# Mutating a nanobody against a Bdellovibrionales HPt domain-containing protein

The target is an HPt domain-containing protein from Bdellovibrionales.

Target sequence, possibly one domain of the protein: MQTSYNIPPELKDTIPGYLSRRDQDIQALKTFAANEDFASMRSLGHKLKGNGSSFGFDQITEFGEQIMKACDAKNMLEINRLISSFEDEVVNIKSVVL

Starting nanobody, numbered sequentially along the chain: QVQLVESGGGLAQAGGSLRLSCAASGRTGSIASSAWFRQPPGKEREFVAAGDWTTGKTYYADSVKGRFTISRDNAKNTVYLQMNSLKPEDTAVYYCAADATSPSTSESEYLYWGQGTQVTVSS

This is the structural model for those sequences.
């Protein structure tokens, strides 16, 4: 587990809101996965890829890319593993930065 | 999956009004927020307005506050942008966006996007 993050100073005050939206994403992913809605999960992966590194969370960007790839392959086992790992990463980020 | 289609763009005179529509189809029950962004000629895309459909709160860029109103007709799965007191600087391609989370002013926070509709305001 990563123990520090390089968060841009100008974004520090926005981090609680950013992480709250990642909690909402995790719930949405679970719903999309239950419905095998690969298209919505892929769009969510693209969103994470687009925003993770900007806030100092390179691993969130990587989760985004991996979710997209697993959706393209329709690999539900990998999708569920990624959702669980992403949830764990968000918990870890909160413990370190909040 | 959700699809968004904008309509209602066109030519308006300064001081006039337009109403943009964003019709959503597909699994629209996942939508918790919507937003409008715009891209003026030769400029980066910028935030205009957002609605949080869980809380009912709305948010506006300073440049449009008091003139533009975002709303939703849930029965029609349609989001609107009522644009009053239009100015030439409102000229842009307007994009509808939606997401499964609370709204943000950052375009990178939205799952679904429409194709855009042109608004042109002449003086």
């Amino acid at each position: 587990m990563q123990t520090s993050y390089n968060i841009p100073p100008e974004l520090k005050d926005t981090i609680p809101g950013y992480l709250s939206r990642r909690d909402q994403d995790i719930q949405a992913l679970k719903t999309f996965a239950a419905n095998e809605d690969f298209a919505s999960m892929r769009s969510l992966g693209h969103k994470l890829k687009g925003n993770g590194s900007s806030f100092g969370f390179d691993q969130i960007t990587e989760f985004g890319e991996q979710i997209m790839k697993a959706c393209d392959a329709k690999n539900m086992l990998e999708i569920n593993r990624l959702i669980s790992s992403f949830e764990d990463e968000v918990v870890n980020i909160k413990s370190v930065v909040l | 999956q959700v699809q968004l289609v904008e309509s209602g763009g066109g030519l308006a005179q300064a001081g006039g009004s337009l109403r943009l529509s964003c019709a959503a189809s597909g699994r629209t029950g996942s939508i918790a927020s919507s937003a409008w962004f715009r891209q003026p000629p030769g400029k980066e895309r910028e935030f205009v307005a957002a609605g949080d459909w869980t809380t009912g709160k709305t948010y506006y860029a300073d440049s449009v506050k008091g003139r533009f109103t975002i709303s939703r007709d849930n029965a029609k799965n349609t989001v609107y942008l009522q644009m009053n007191s239009l100015k030439p600087e409102d000229t842009a391609v307007y994009y509808c966006a939606a997401d499964a989370t609370s709204p943000s002013t950052s375009e990178s926070e939205y799952l679904y996007w429409g194709q855009g509709t042109q608004v042109t305001v002449s003086s």

Every structure and binding outcome here is a computational prediction, and none comes from an assay.

## S102→Y

Binder S102, in CDR3, hydrogen-bonds to target Q24 through both its backbone and its side chain. Replacing it with tyrosine is predicted to weaken binding greatly, so the starting design remains the parent sequence. The variant cannot be placed reliably on the target. A ring probably carries the hydroxyl too far out to reproduce serine's short-range bond.

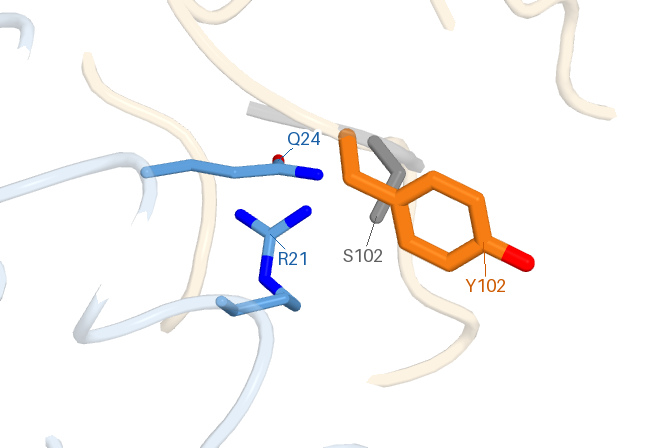
S102→Y, with the old side chain in gray, the new one in orange, and target R21 and Q24 in blue. Dashes in these pictures mark polar contacts in a single prediction; the text goes by what most predictions agree on, which may be fewer bonds.

## D99→G + Y112→D

In CDR3, D99 forms a salt bridge with target K47 while lying near the like-charged D25, and Y112 hydrogen-bonds to target S40. With glycine and aspartate in their places, the variant underperforms badly in silico. No dependable binding mode emerges. Losing the salt bridge may outweigh any relief from repulsion, but the two mutations cannot be judged separately.

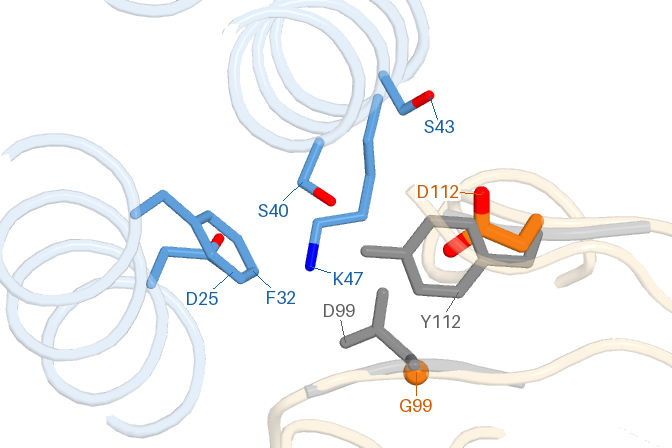
D99→G + Y112→D laid onto the parent's pose, with target D25, F32, S40, S43 and K47.

## Y110→L

Binder Y110, also in CDR3, only grazes target K47. Leucine here is predicted to destabilize the complex severely. The model no longer settles on a pose, which so slight a contact does not explain. The aromatic ring may help support the loop's own shape.

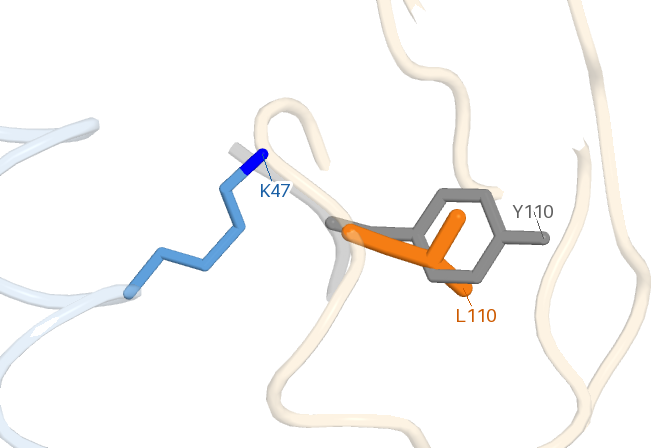
Y110→L beside target K47.

## L111→I

CDR3 residue L111 rests against S43, L44 and K47 on a target helix. With isoleucine the modelled interface improves, and this variant becomes the parent sequence. I111 touches the same residues, so the gain is presumably one of fit. Branching closer to the backbone may suit this surface or steady the loop while keeping the side chain hydrophobic.

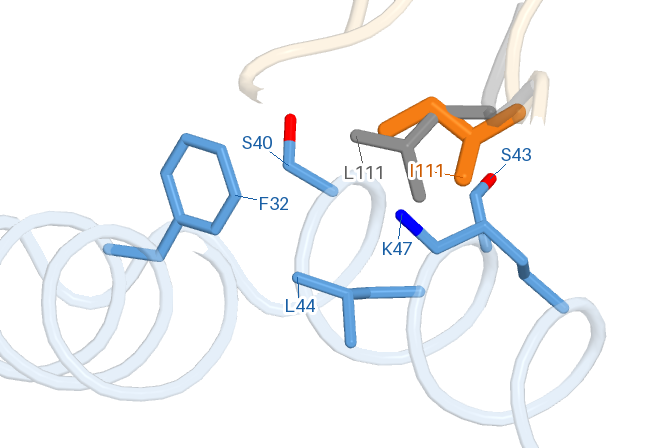
L111→I among target F32, S40, S43, L44 and K47.

## E109→Y

Binder E109, in CDR3, lies against target R21 and forms salt bridges with both R21 and R22. Exchanging it for tyrosine is predicted to impair binding sharply. The variant's placement is uncertain, but the likely cause is simple: a neutral ring cannot replace a carboxylate paired with adjacent arginines.

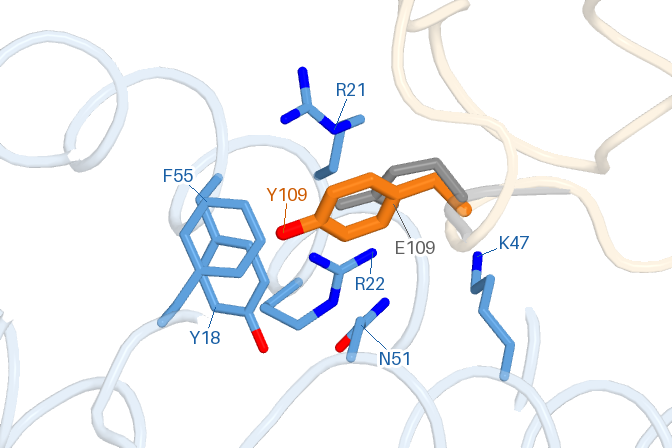
E109→Y superposed on the parent's pose, with target Y18, R21, R22, K47, N51 and F55.

## T101→R + Y110→E

This variant puts charges at two CDR3 positions: T101, which contacts target R21, Q24 and D25, and Y110, which brushes target K47. The modelled interface deteriorates drastically, leaving no trustworthy pose. Arginine could be crowded or repelled near target R21, and glutamate removes the ring at 110, as leucine did. Either might be enough.

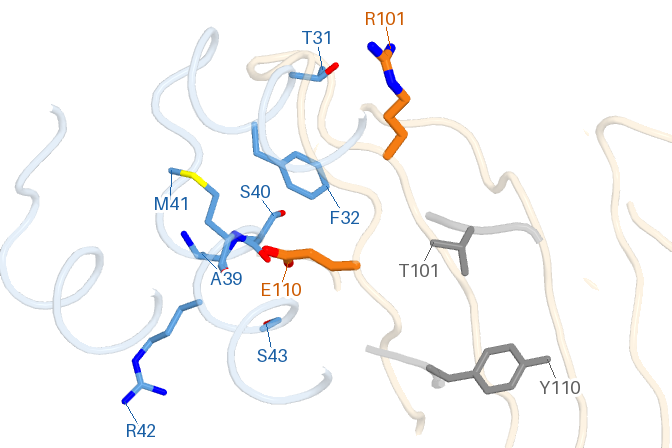
T101→R + Y110→E laid onto the parent's pose, with target T31, F32 and A39 through S43.

## I111→Y

Tyrosine now replaces binder I111, which sits against target S43, L44 and K47. In silico, the variant underperforms the parent sequence by a wide margin. It has no well-defined position on the target. Since leucine and isoleucine both pack here, the site probably accommodates a medium aliphatic side chain but not a long, polar-tipped ring.

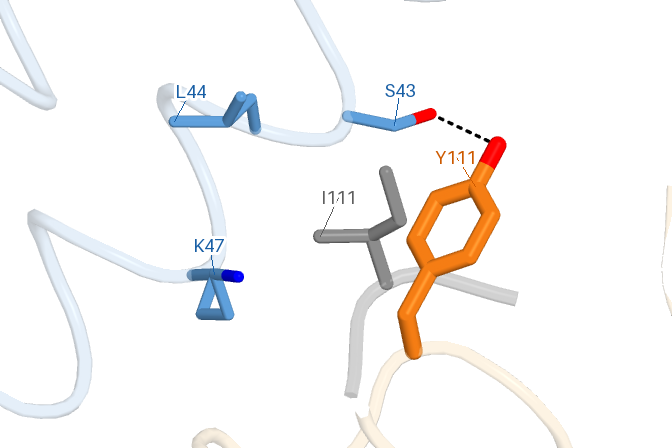
I111→Y with target S43, L44 and K47.

## T101→S

Serine removes just a methyl group from binder T101, which lies against target R21, Q24 and D25. The mutation is predicted to strengthen binding greatly and joins I111 in the parent sequence. S101 keeps the contact with Q24 and now hydrogen-bonds to both the side chain and the backbone of D25. Without the methyl, the hydroxyl seems free to reach a better bonding geometry in a tight, polar site.

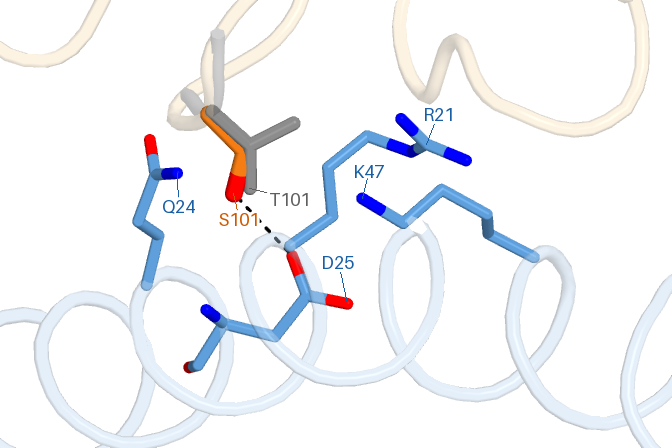
T101→S with target R21, Q24, D25 and K47.

## S106→Y

CDR3 residue S106 makes no persistent contact with the target. Changing it to tyrosine leaves predicted binding essentially unchanged, and the mutation is not kept. The ring does reach target L11, T14 and F55, a largely hydrophobic patch. These extra contacts bring no clear gain, perhaps because seating the ring costs about as much as it returns.

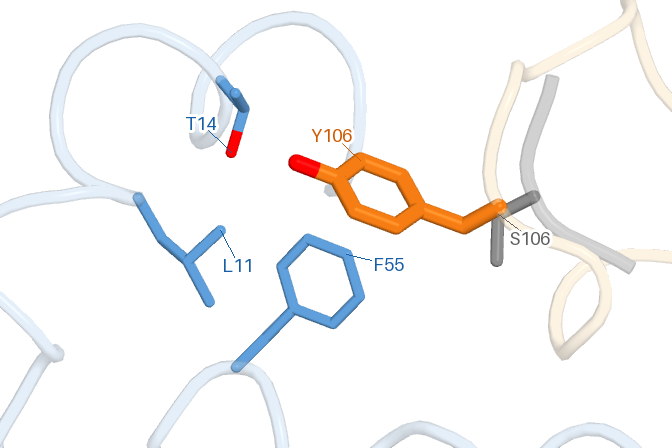
S106→Y with target L11, T14 and F55.

## S106→Y + Y110→W

Tyrosine again replaces the unengaged binder S106, this time with tryptophan replacing Y110, which skims target K47. The pair is predicted to stabilize the complex, and both mutations enter the parent sequence.

Y106 covers target L11, T14 and F55, while W110 still hardly meets K47. Elsewhere, binder S108 gains packing against target N51 and binder E109 against target Y18, while binder Y112 loses its hydrogen bond to target S40. Because Y106 alone was neutral, tryptophan appears to make the difference, by itself or in concert with Y106. It plausibly acts by adjusting how the loop sits.

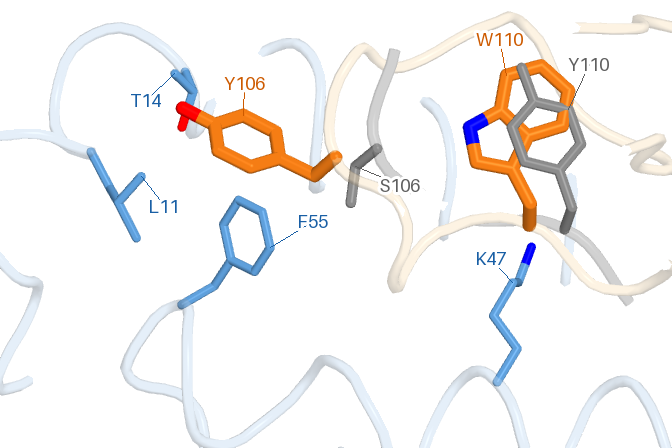
S106→Y + Y110→W with target L11, T14, K47 and F55.

## S30→G + Y112→F

Binder S30, in CDR1, leans on target F32, and binder Y112 now makes only glancing contact with target S40 and S43. With glycine and phenylalanine substituted, the modelled interface deteriorates. F112 settles against S43, but G30 has no lasting contact. The cost may come from leaving F32, loosening CDR1 or removing the tyrosine hydroxyl, and this variant cannot tell them apart.

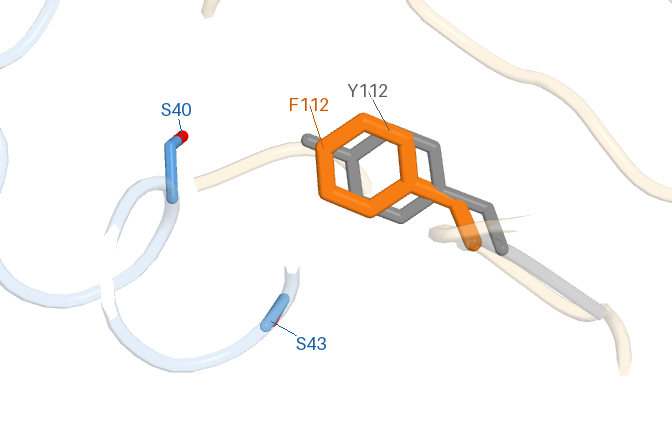
Y112→F with target S40 and S43.

## S101→T + Y106→S

Two binder positions return to their starting residues. In the current parent sequence, S101 hydrogen-bonds to target D25 and the R21 backbone and contacts R21 and Q24, while Y106 lies on target L11, T14 and F55. The double reversion is predicted to weaken binding substantially.

T101 keeps the packing but not the hydrogen bonds, and S106 leaves the hydrophobic patch. Binder S108 and E109 also lose their recently gained packing. Hydrogen bonds return at binder Q1, R27 and Y112, evidently without compensating. The earlier single mutation at 101 suggests that threonine accounts for much of the loss.

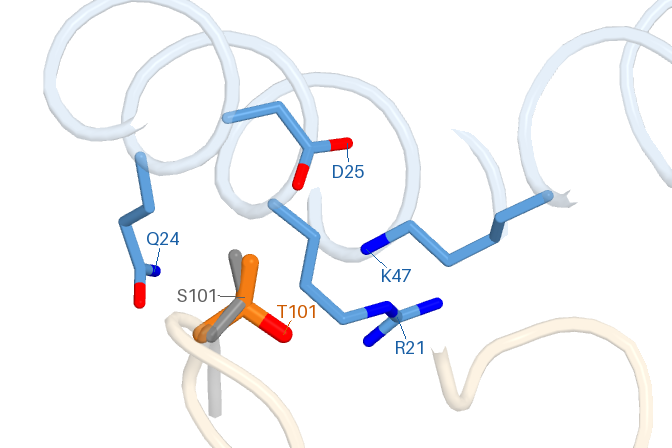
S101→T with target R21, Q24, D25 and K47.

## Y106→R

Arginine replaces the binder tyrosine that spans target L11, T14 and F55. This variant underperforms in silico. R106 retains only F55, and binder E109 loses its contact with target Y18, although binder Q1 and Y112 regain hydrogen bonds. A flexible, charged side chain probably covers this patch less well than a flat ring.

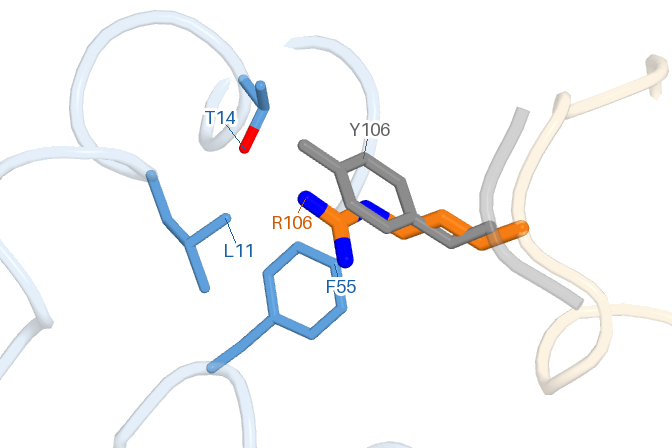
Y106→R with target L11, T14 and F55.

## R27→L + S108→G

In CDR1, R27 forms a salt bridge with D37 in a target loop. In CDR3, S108 touches target N51 and bonds to it through the backbone. Changing them to leucine and glycine is predicted to impair binding.

L27 disengages from the target, and G108 keeps only the backbone bond. Binder Y106 gives up target L11 and T14 while gaining a hydrogen bond to S54, and binder Y112 bonds to target S40 again. Both the lost charge pair and a looser CDR3 are plausible causes.

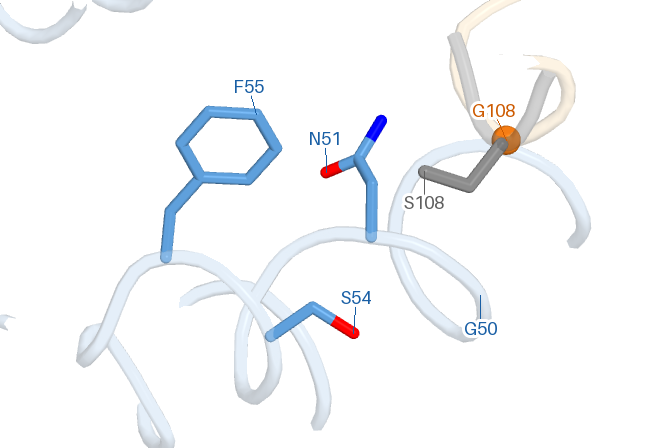
S108→G with target G50, N51, S54 and F55.

## S104→G

CDR3 residue S104 lies against target R21. When it is trimmed to glycine, the modelled interface deteriorates. G104 scarcely reaches R21, and binder S101 and E109 also lose their packing against that arginine. The small serine side chain therefore seems to help organize the loop around R21.

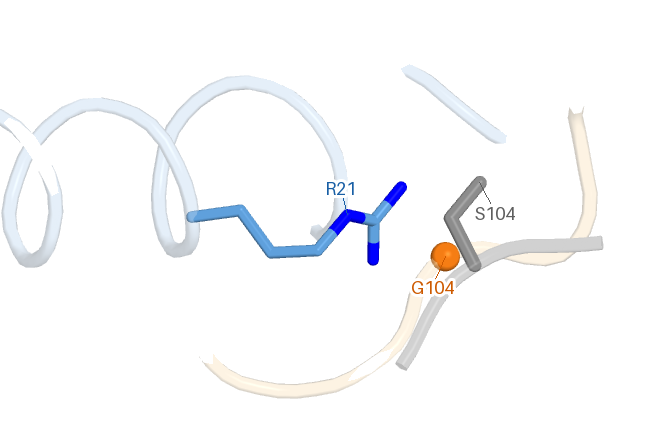
S104→G beside target R21.

## D99→R + S101→P

Arginine replaces binder D99, the salt-bridge partner of target K47, and proline replaces binder S101, which hydrogen-bonds to target D25 and the R21 backbone. Together they are predicted to destabilize the complex severely. No convincing pose remains to inspect. Arginine could in principle pair with D25, but it would bring positive charge near K47, while proline removes the hydroxyl and constrains the backbone. Their shares of the loss are unknown.

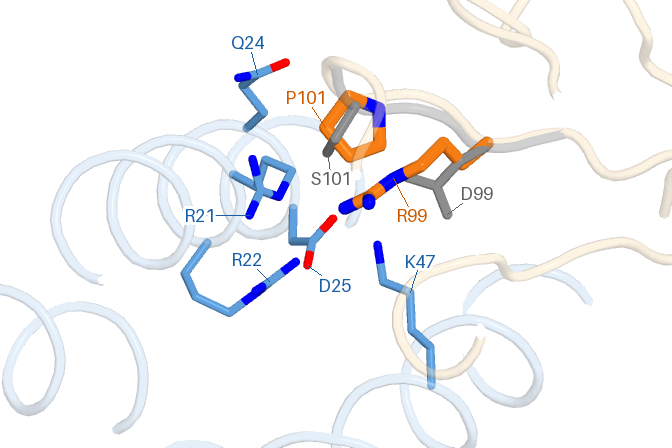
D99→R + S101→P superposed on the parent's pose, with target R21, R22, Q24, D25 and K47.

## S102→E

Glutamate replaces binder S102, whose backbone and side chain both bond to target Q24. The mutation is predicted to weaken binding, so serine stays. E102 preserves both bonds and adds contact with target R21, and binder Y112 recovers its bond to target S40. The contacts thus do not explain the result. With tyrosine also disfavored here, the position may simply prefer a small side chain.

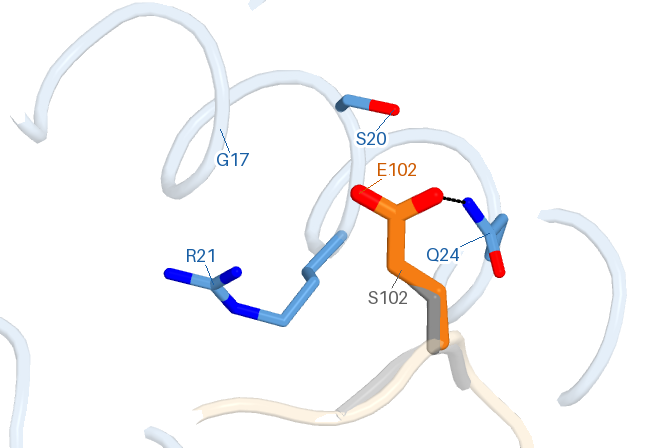
S102→E with target G17, S20, R21 and Q24.

## L111→I + T101→S + S106→Y + Y110→W

The best design overall carries these four CDR3 mutations. It far outperforms the starting nanobody in silico, and its interface is modelled with confidence.

Final sequence: QVQLVESGGGLAQAGGSLRLSCAASGRTGSIASSAWFRQPPGKEREFVAAGDWTTGKTYYADSVKGRFTISRDNAKNTVYLQMNSLKPEDTAVYYCAADASSPSTYESEWIYWGQGTQVTVSS

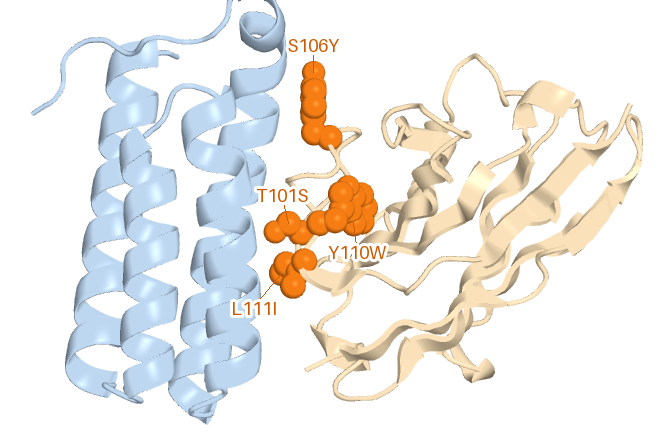
The whole final complex, with the target in pale blue, the binder in pale orange and the side chains that differ from the start as orange spheres.

## What this target wants from a binder

The predictions favor a CDR3 fitted closely around target R21, Q24 and D25. That calls for serines at binder positions 101, 102 and 104, with the clearest gain at 101, and the backbone of binder P103 adds a hydrogen bond to R21. They also favor keeping the charge pairs: binder E109 with target R21 and R22, binder D99 with target K47, and binder R27 with target D37. Of these, only E109 was mutated alone.

For packing, the preferred binder residues are isoleucine at 111, against target S43, L44 and K47, and tyrosine at 106, over target L11, T14 and F55, accompanied by tryptophan at 110. Position 110 appears to need an aromatic ring despite hardly touching the target. Binder Q1, S30 and S108 supply further contacts, at target A39, S40 and S43, at F32, and at N51, respectively.

The predictions argue against larger side chains at 101 and 102, tyrosine at 109 or 111, arginine at 106 and glycine at 104. Added contacts alone are a poor guide here, since a moved or deleted methyl group improves predicted binding where a whole new ring, by itself, does not.